# Mutating a minibinder against a HigA family antidote protein

The target is a HigA family addiction module antidote protein from Undibacterium, or possibly one domain of it: MKNKPIERDPNRKPTHPGEILKENVLPELRISQAALAKKLNVSRYTISKILQAKASLNAEISVALEAHVGSTAEQWMRMQIAHDLWVARRSAKLY

The starting design is a minibinder of 92 residues: MSLEEELEEILNSEIYIEDAAEVVLVVQARVKRKNKKIYEELNKILKRASKELSGKEILEELVEVIRKYATEEDAEELLQYAIEYFRKIQSQ

Predicted structure:
């Protein structure tokens, strides 16, 4: 079975998982940034950078998100990979 | 436009798998403290997503899970939330 896949608009930026955590997930779960850092056993600096979309999730943090926040590590990583590839591809296209 | 009309419009649109999975994720967060059964069923959707399900199928299963395990009032709220989030990410 071969259907042409639905292609995402290449000009629409994928959501950074940190933005979803900051804007949607943490408010719904009533978890502060400080509490998140403690749950994930990472520095508050690291959490702050991720929530500002200035740092990427790695596999270890994604597994910790699955365990302490929810969803799946795979979904967290998929979003990060999509975002990072989009950024990298636009930089290469421009120059 | 009614909830059912909005759902039909979305389900017949072009649905990228990652967008659909993103909607499931934010609905999961909203229900995690309120409805463990829905939360767990949505995790199963995410585990099957990119390998077994199209974007349309992901959203169809989300709607089915919500309708099966939520009260009518909660289902309306959750489906409206899902619709609003999907339209938001489509318009960015």

The binder lays its second helix across a largely nonpolar patch formed by the target's Ile20, Val25, Leu29 and Trp76. Charged target residues surround it, including Arg8, Arg12, Glu28, Arg30 and Arg78, while the binder's third helix meets a target loop carrying Ser71 and Thr72. All structures and effects on binding described here are computed, not measured.

Each mutation is made in the best binder so far, called the incumbent, and judged against it.

## A29K

A29K is predicted to be tolerated, leaving the starting design as the incumbent. In helix 2, the binder's Ala29 rests against target Val25. Lysine keeps that contact and reaches the backbone of target Val69 with a hydrogen bond. Salt bridges appear elsewhere, but binder Gln28 loses its hold on target Ser71, so gains and losses may cancel.

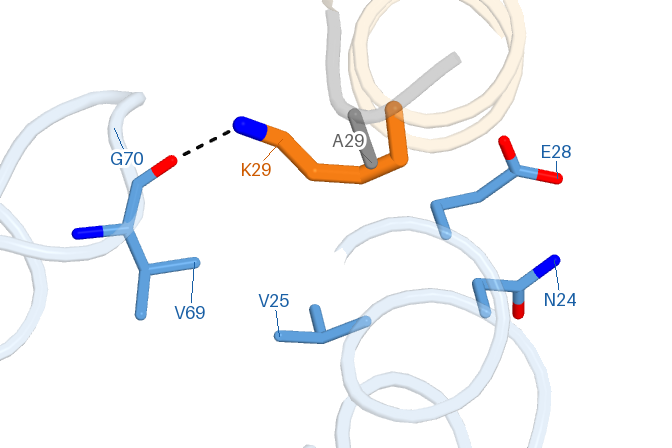
A29K, with the old side chain in gray, the new one in orange, and target residues including Val25 and Val69 in blue. Each close-up shows one of several predicted models, with close polar atoms joined by dashes; the text counts only contacts that most of the models share.

## L25T

With L25T, the modelled interaction is essentially unchanged. The binder's Leu25, in helix 2, lies against target Trp76. The smaller threonine gives this up and hydrogen-bonds to target Gln75, perhaps an even trade of nonpolar for polar contact. The incumbent keeps leucine.

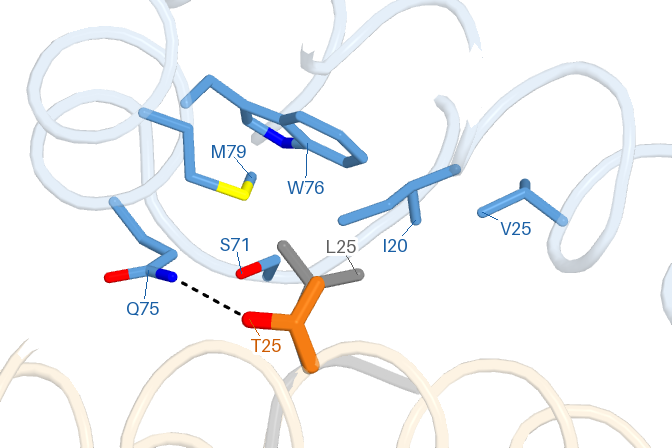
L25T among target residues including Gln75 and Trp76.

## Y85W

The Y85W mutant is expected to bind about as well as the incumbent and is set aside. The binder's Tyr85, in helix 5, only grazes target Ile20 and Asn24. The larger tryptophan ring settles against both, yet the added contact brings no predicted benefit.

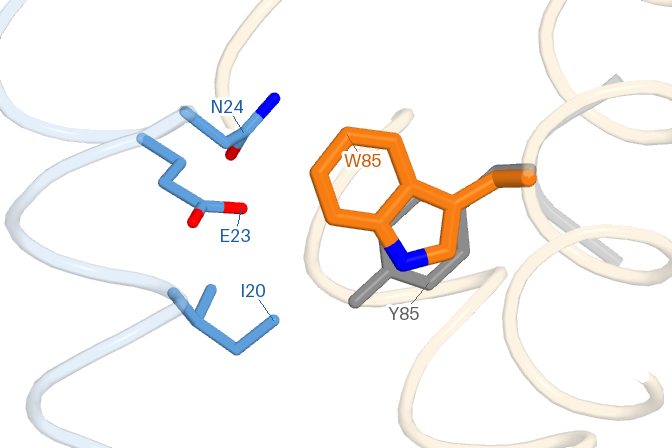
Y85W beside target Ile20, Glu23 and Asn24.

## Y85F

Y85F is also predicted to be tolerated, and is not kept. Phenylalanine lacks the tyrosine hydroxyl and leans more fully on target Asn24. Three aromatic residues fare alike here, suggesting that neither the hydroxyl nor the ring size matters much.

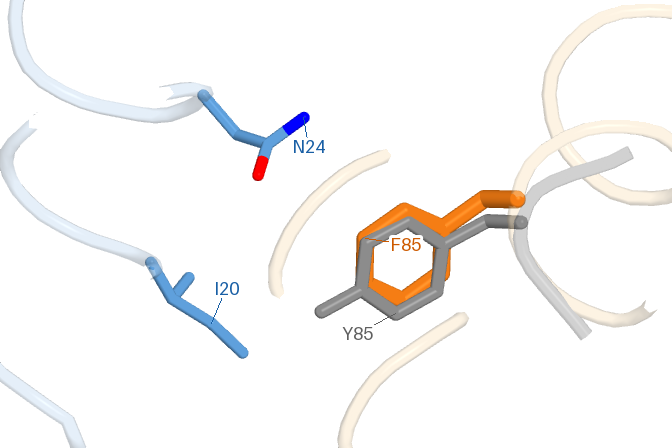
Y85F with target Ile20 and Asn24.

## E22S

E22S leaves the modelled interaction about as strong as before, so the incumbent stands. The binder's Glu22, in helix 2, hydrogen-bonds to target Thr15 and lies against Thr15 and Ile20. Serine only brushes target Ile20 and Met79. Binder residues 17 and 18 pick up contacts around target Arg78 and Met79, which may compensate.

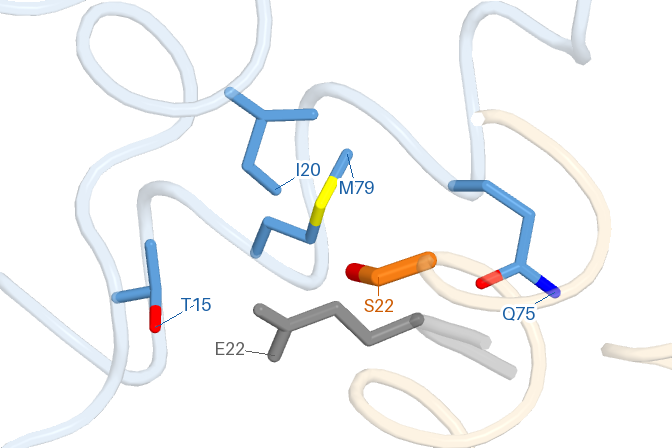
E22S facing target Thr15, Ile20, Gln75 and Met79.

## Q92N

Q92N is predicted to be neutral and is not carried forward. The binder's last residue makes only glancing contact with target Arg12 and Thr15, whether it is glutamine or the shorter asparagine. Shortening a loosely placed amide probably disturbs little.

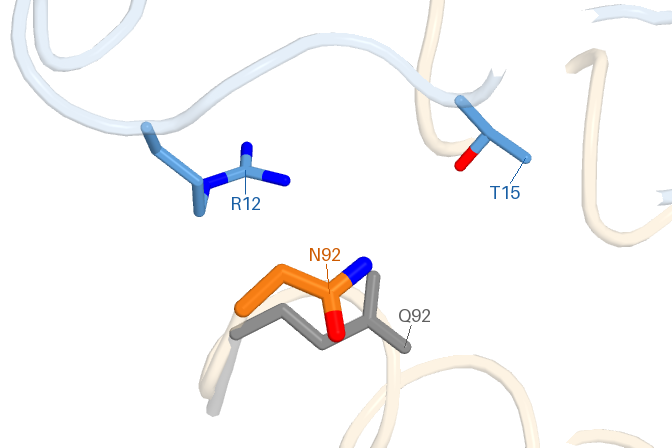
Q92N near target Arg12 and Thr15.

## L25F

L25F is predicted to be damaging, and the incumbent retains Leu25. Where leucine meets target Trp76, phenylalanine also touches target Ile20, Ser71, Gln75 and Met79. Those contacts alone do not explain the loss. Since the smaller threonine is tolerated, one plausible reading is that the rigid ring crowds this space. Touching more residues need not mean fitting better.

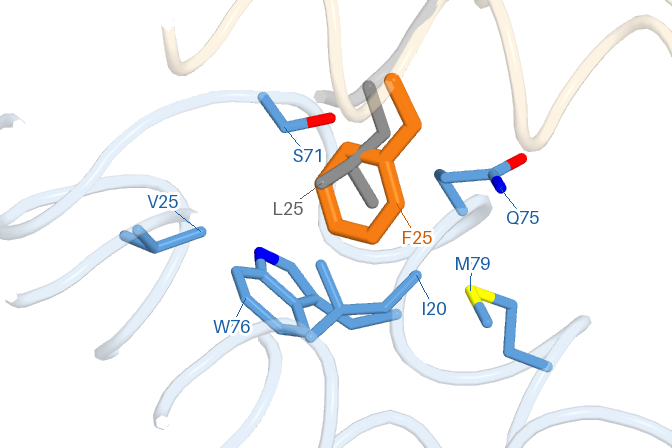
L25F amid target Ile20, Val25, Ser71, Gln75, Trp76 and Met79.

## Y16N

The modelled interaction holds steady with Y16N, and the incumbent stays. The binder's Tyr16 sits in a loop against target Ile6 and Arg8. Asparagine keeps both contacts despite its smaller size, so the aromatic ring appears dispensable.

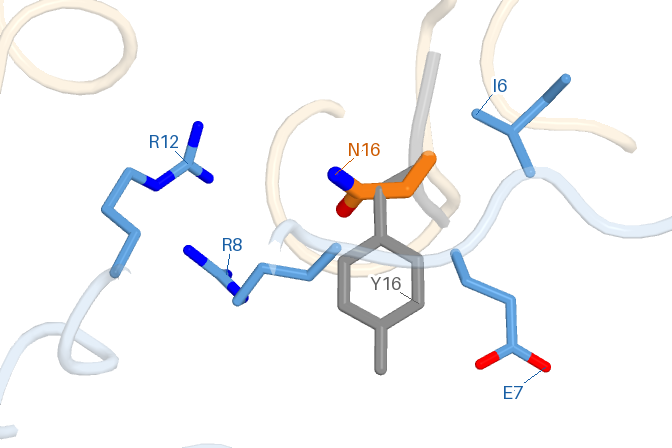
Y16N alongside target Ile6, Glu7, Arg8 and Arg12.

## R30K

R30K is expected to give neither a stronger nor a weaker binder, so it is not adopted. In helix 2, the binder's Arg30 lies against target Glu28 and forms a salt bridge with it. Lysine does both, suggesting that either positive side chain suits this acidic partner.

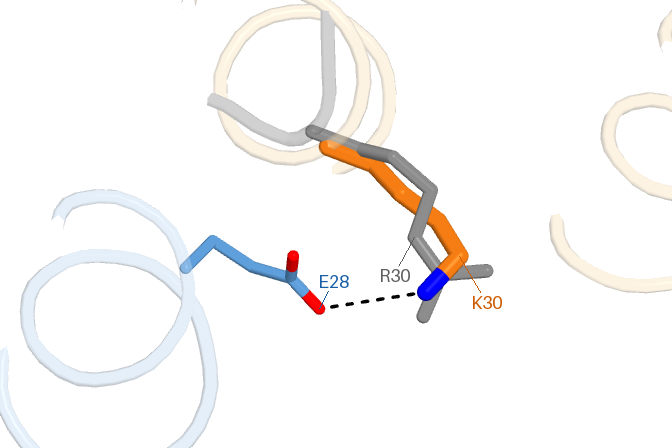
R30K opposite target Glu28.

## Y39Q

Y39Q is predicted to be tolerated, without displacing the incumbent. From helix 3, the binder's Tyr39 hydrogen-bonds to the backbone of target Ser71, whereas glutamine finds no lasting partner. That bond may contribute little, or new contacts, such as binder Asn43 against target Thr72, may offset its loss.

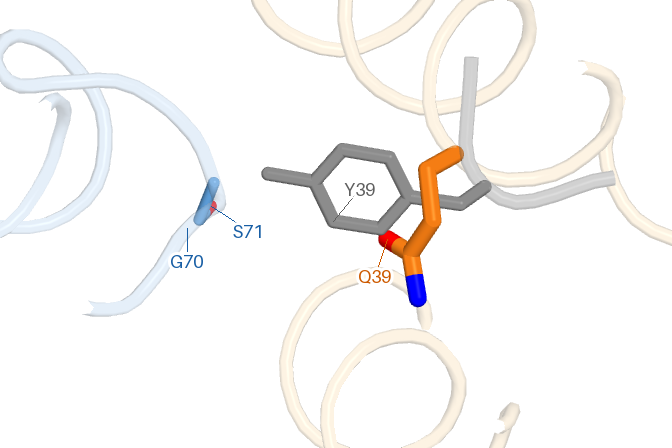
Y39Q by target Gly70 and Ser71.

## E14Q

E14Q makes little difference to predicted binding and is set aside. The binder's loop residue Glu14 rests on target Ile6, while glutamine only skims target Ile6 and Glu7. The glutamate has no salt bridge to the target, which may be why its charge is expendable.

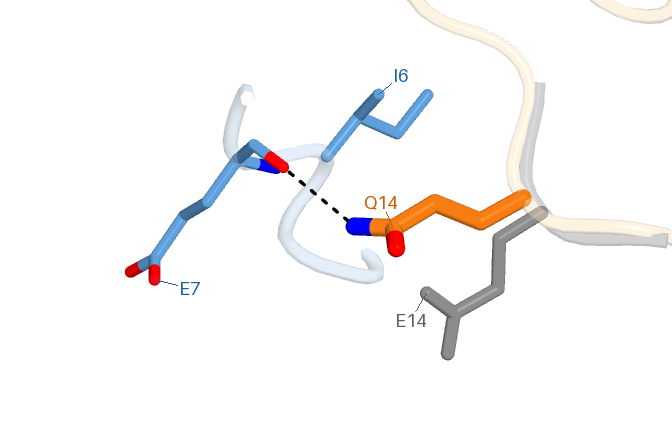
E14Q next to target Ile6 and Glu7.

## R33K

The R33K mutant is expected to be a comparable binder, and the starting design remains the incumbent. The binder's Arg33, in helix 2, touches target Leu29 and Arg30, bringing two positive charges close. Lysine avoids that pairing, stays against target Leu29 and hydrogen-bonds to its backbone. The chemistry looks more comfortable, and the contacts do not explain why nothing is gained.

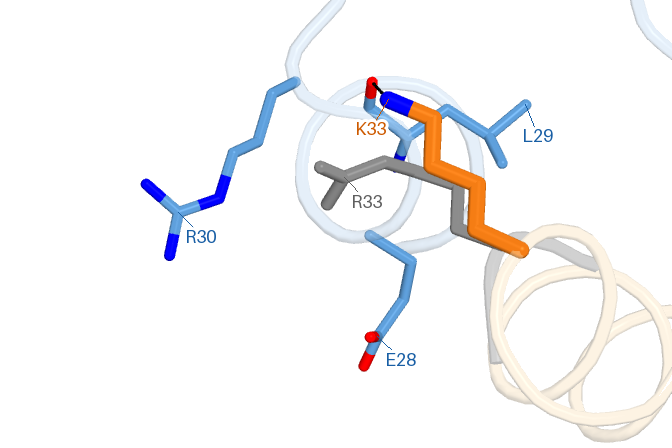
R33K with target Glu28, Leu29 and Arg30.

## E18D

E18D is predicted to be advantageous, and this mutant becomes the incumbent. The binder's Glu18, early in helix 2, has no persistent target contact. Aspartate, shorter by one methylene, just reaches target Arg78 and Ala82, and binder Gln90 gains a hydrogen bond to target Arg12.

The shorter, less flexible acid may hold its charge more usefully near the target's Arg78. This is a tentative explanation, because the direct contact is faint. The bond from binder Gln90 is unlikely to be the whole reason either, since it also appears with Y85W.

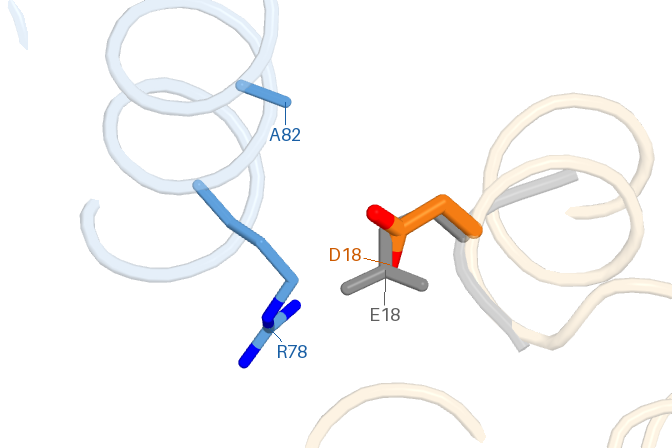
E18D near target Arg78 and Ala82.

## E57L

Added to the E18D incumbent, E57L is predicted to be tolerated but is not kept. The binder's Glu57, in helix 4, forms a salt bridge with target Lys2, and leucine makes no stable contact in its place. An ion pair so near the target's N-terminus may be too mobile to matter much.

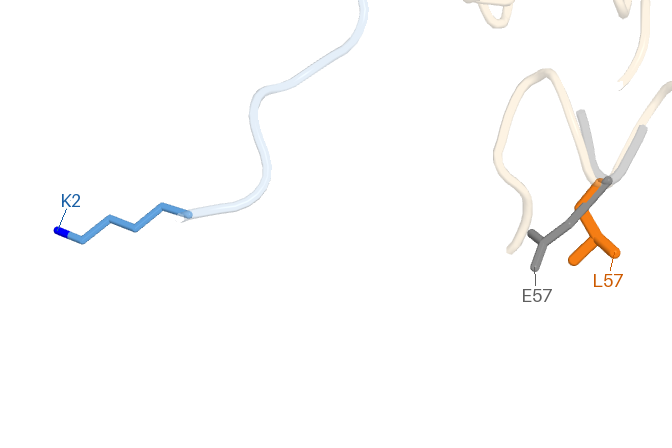
E57L and target Lys2.

## K88H

With K88H, the modelled interaction stays level and the incumbent is unchanged. The binder's Lys88, in helix 5, scarcely reaches target Asn24, and histidine has no consistent target contact. There seems to be little to lose at this edge of the interface.

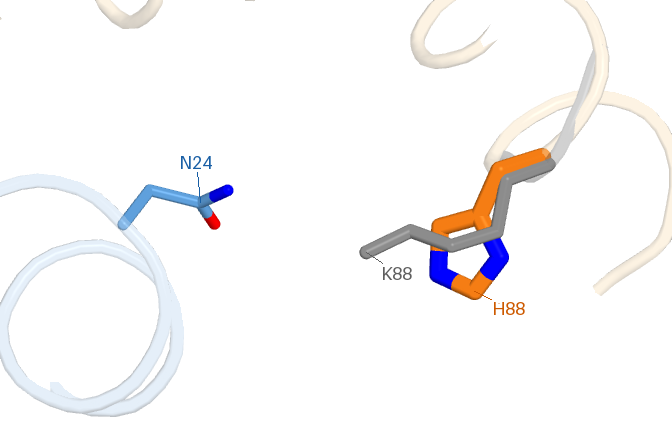
K88H and target Asn24.

## N43Q

The modelled interaction gets stronger with N43Q, making E18D/N43Q the incumbent. The binder's Asn43, in helix 3, sits against target Ser71. Glutamine keeps that contact and adds a hydrogen bond to the serine's backbone, plausibly because its extra methylene brings the amide within reach.

Other binder residues adjust too. Asp18 forms a salt bridge with target Arg78, and Lys34 forms one with target Glu28. Binder Gln28 trades its earlier contacts with target Ser71 for a backbone hydrogen bond, while binder Lys32 loses its bond to the backbone of target Val69. The benefit may come from this wider rearrangement as well as from the new amide contact.

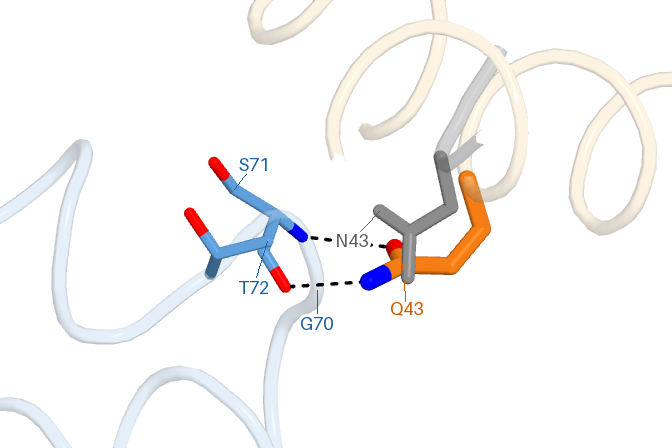
N43Q beside target Gly70, Ser71 and Thr72.

## S50D

S50D is predicted to be tolerated, and E18D/N43Q stays the incumbent. The binder's Ser50, in helix 3, has no regular target partner, whereas aspartate lies against target Arg78 and forms a salt bridge. Binder Asp18 already pairs with that arginine, so a second acid may be redundant.

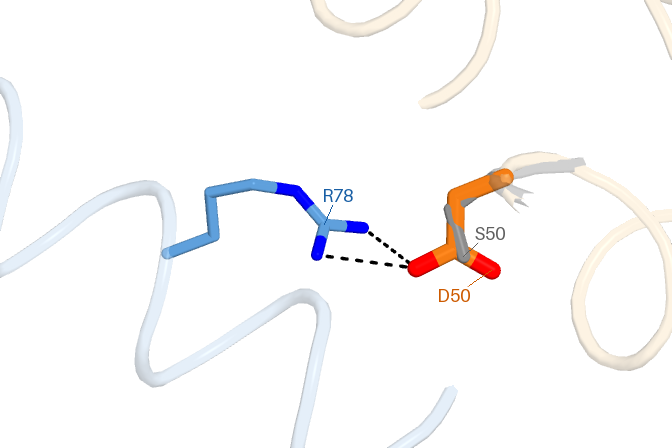
S50D facing target Arg78.

## L25Q

The L25Q mutant is expected to bind much like the incumbent and is not adopted. The binder's Leu25 now touches target Ser71 and Trp76. Glutamine leaves the tryptophan and instead lies against target Ser71 and Gln75, hydrogen-bonding to both. As with threonine, polar contacts appear able to replace nonpolar ones, and a flexible chain may avoid the crowding suspected for phenylalanine.

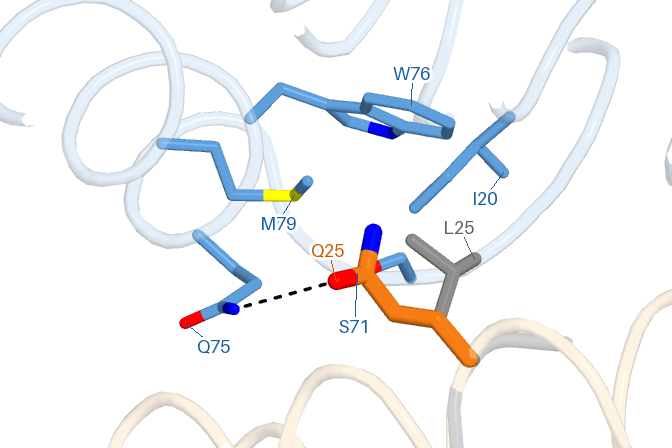
L25Q among target residues including Ser71, Gln75 and Trp76.

## The final design and what the target wants

The best design overall is E18D/N43Q: MSLEEELEEILNSEIYIDDAAEVVLVVQARVKRKNKKIYEELQKILKRASKELSGKEILEELVEVIRKYATEEDAEELLQYAIEYFRKIQSQ

It is expected to be a much stronger binder than the starting design, and its interface is predicted with confidence.

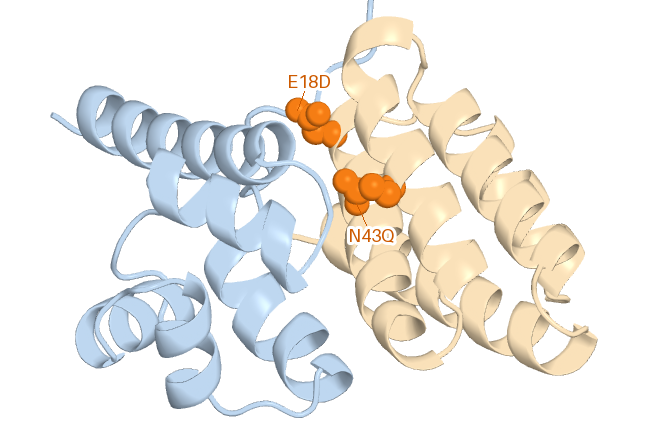
The whole final complex, with the target in pale blue, the binder in pale orange and the E18D/N43Q side chains as orange spheres.

The predictions favor an interface carried by the binder's second helix. Its Glu22, Leu25 and Ala29 cover the target's Ile20, Met79, Trp76 and Val25, with complementary charges on either side. At one end, binder Asp18 and Asp19 pair with target Arg78 and Arg12. At the other, binder Arg30 and Lys34 pair with target Glu28. The binder's C-terminal region adds hydrogen bonds to target Arg12, Lys13, Thr15 and Asn24.

The clearest predicted preferences concern side-chain length. Binder position 18 favors the shorter acid, aspartate, and position 43 favors the longer amide, glutamine, which reaches the backbone of target Ser71. Position 30 accepts arginine or lysine. Position 25 accepts leucine, threonine or glutamine, but the phenylalanine result argues for avoiding a bulky aromatic ring there.

Binder positions 14, 16, 22, 39 and 57 each tolerate the substitution tried, although these mutations are untested in combination. A larger ring at position 85 or a second acid beside target Arg78 brings no predicted gain. Rather than simply more contact, the predictions favor side chains whose reach matches the target's Arg78 and its Ser71 loop.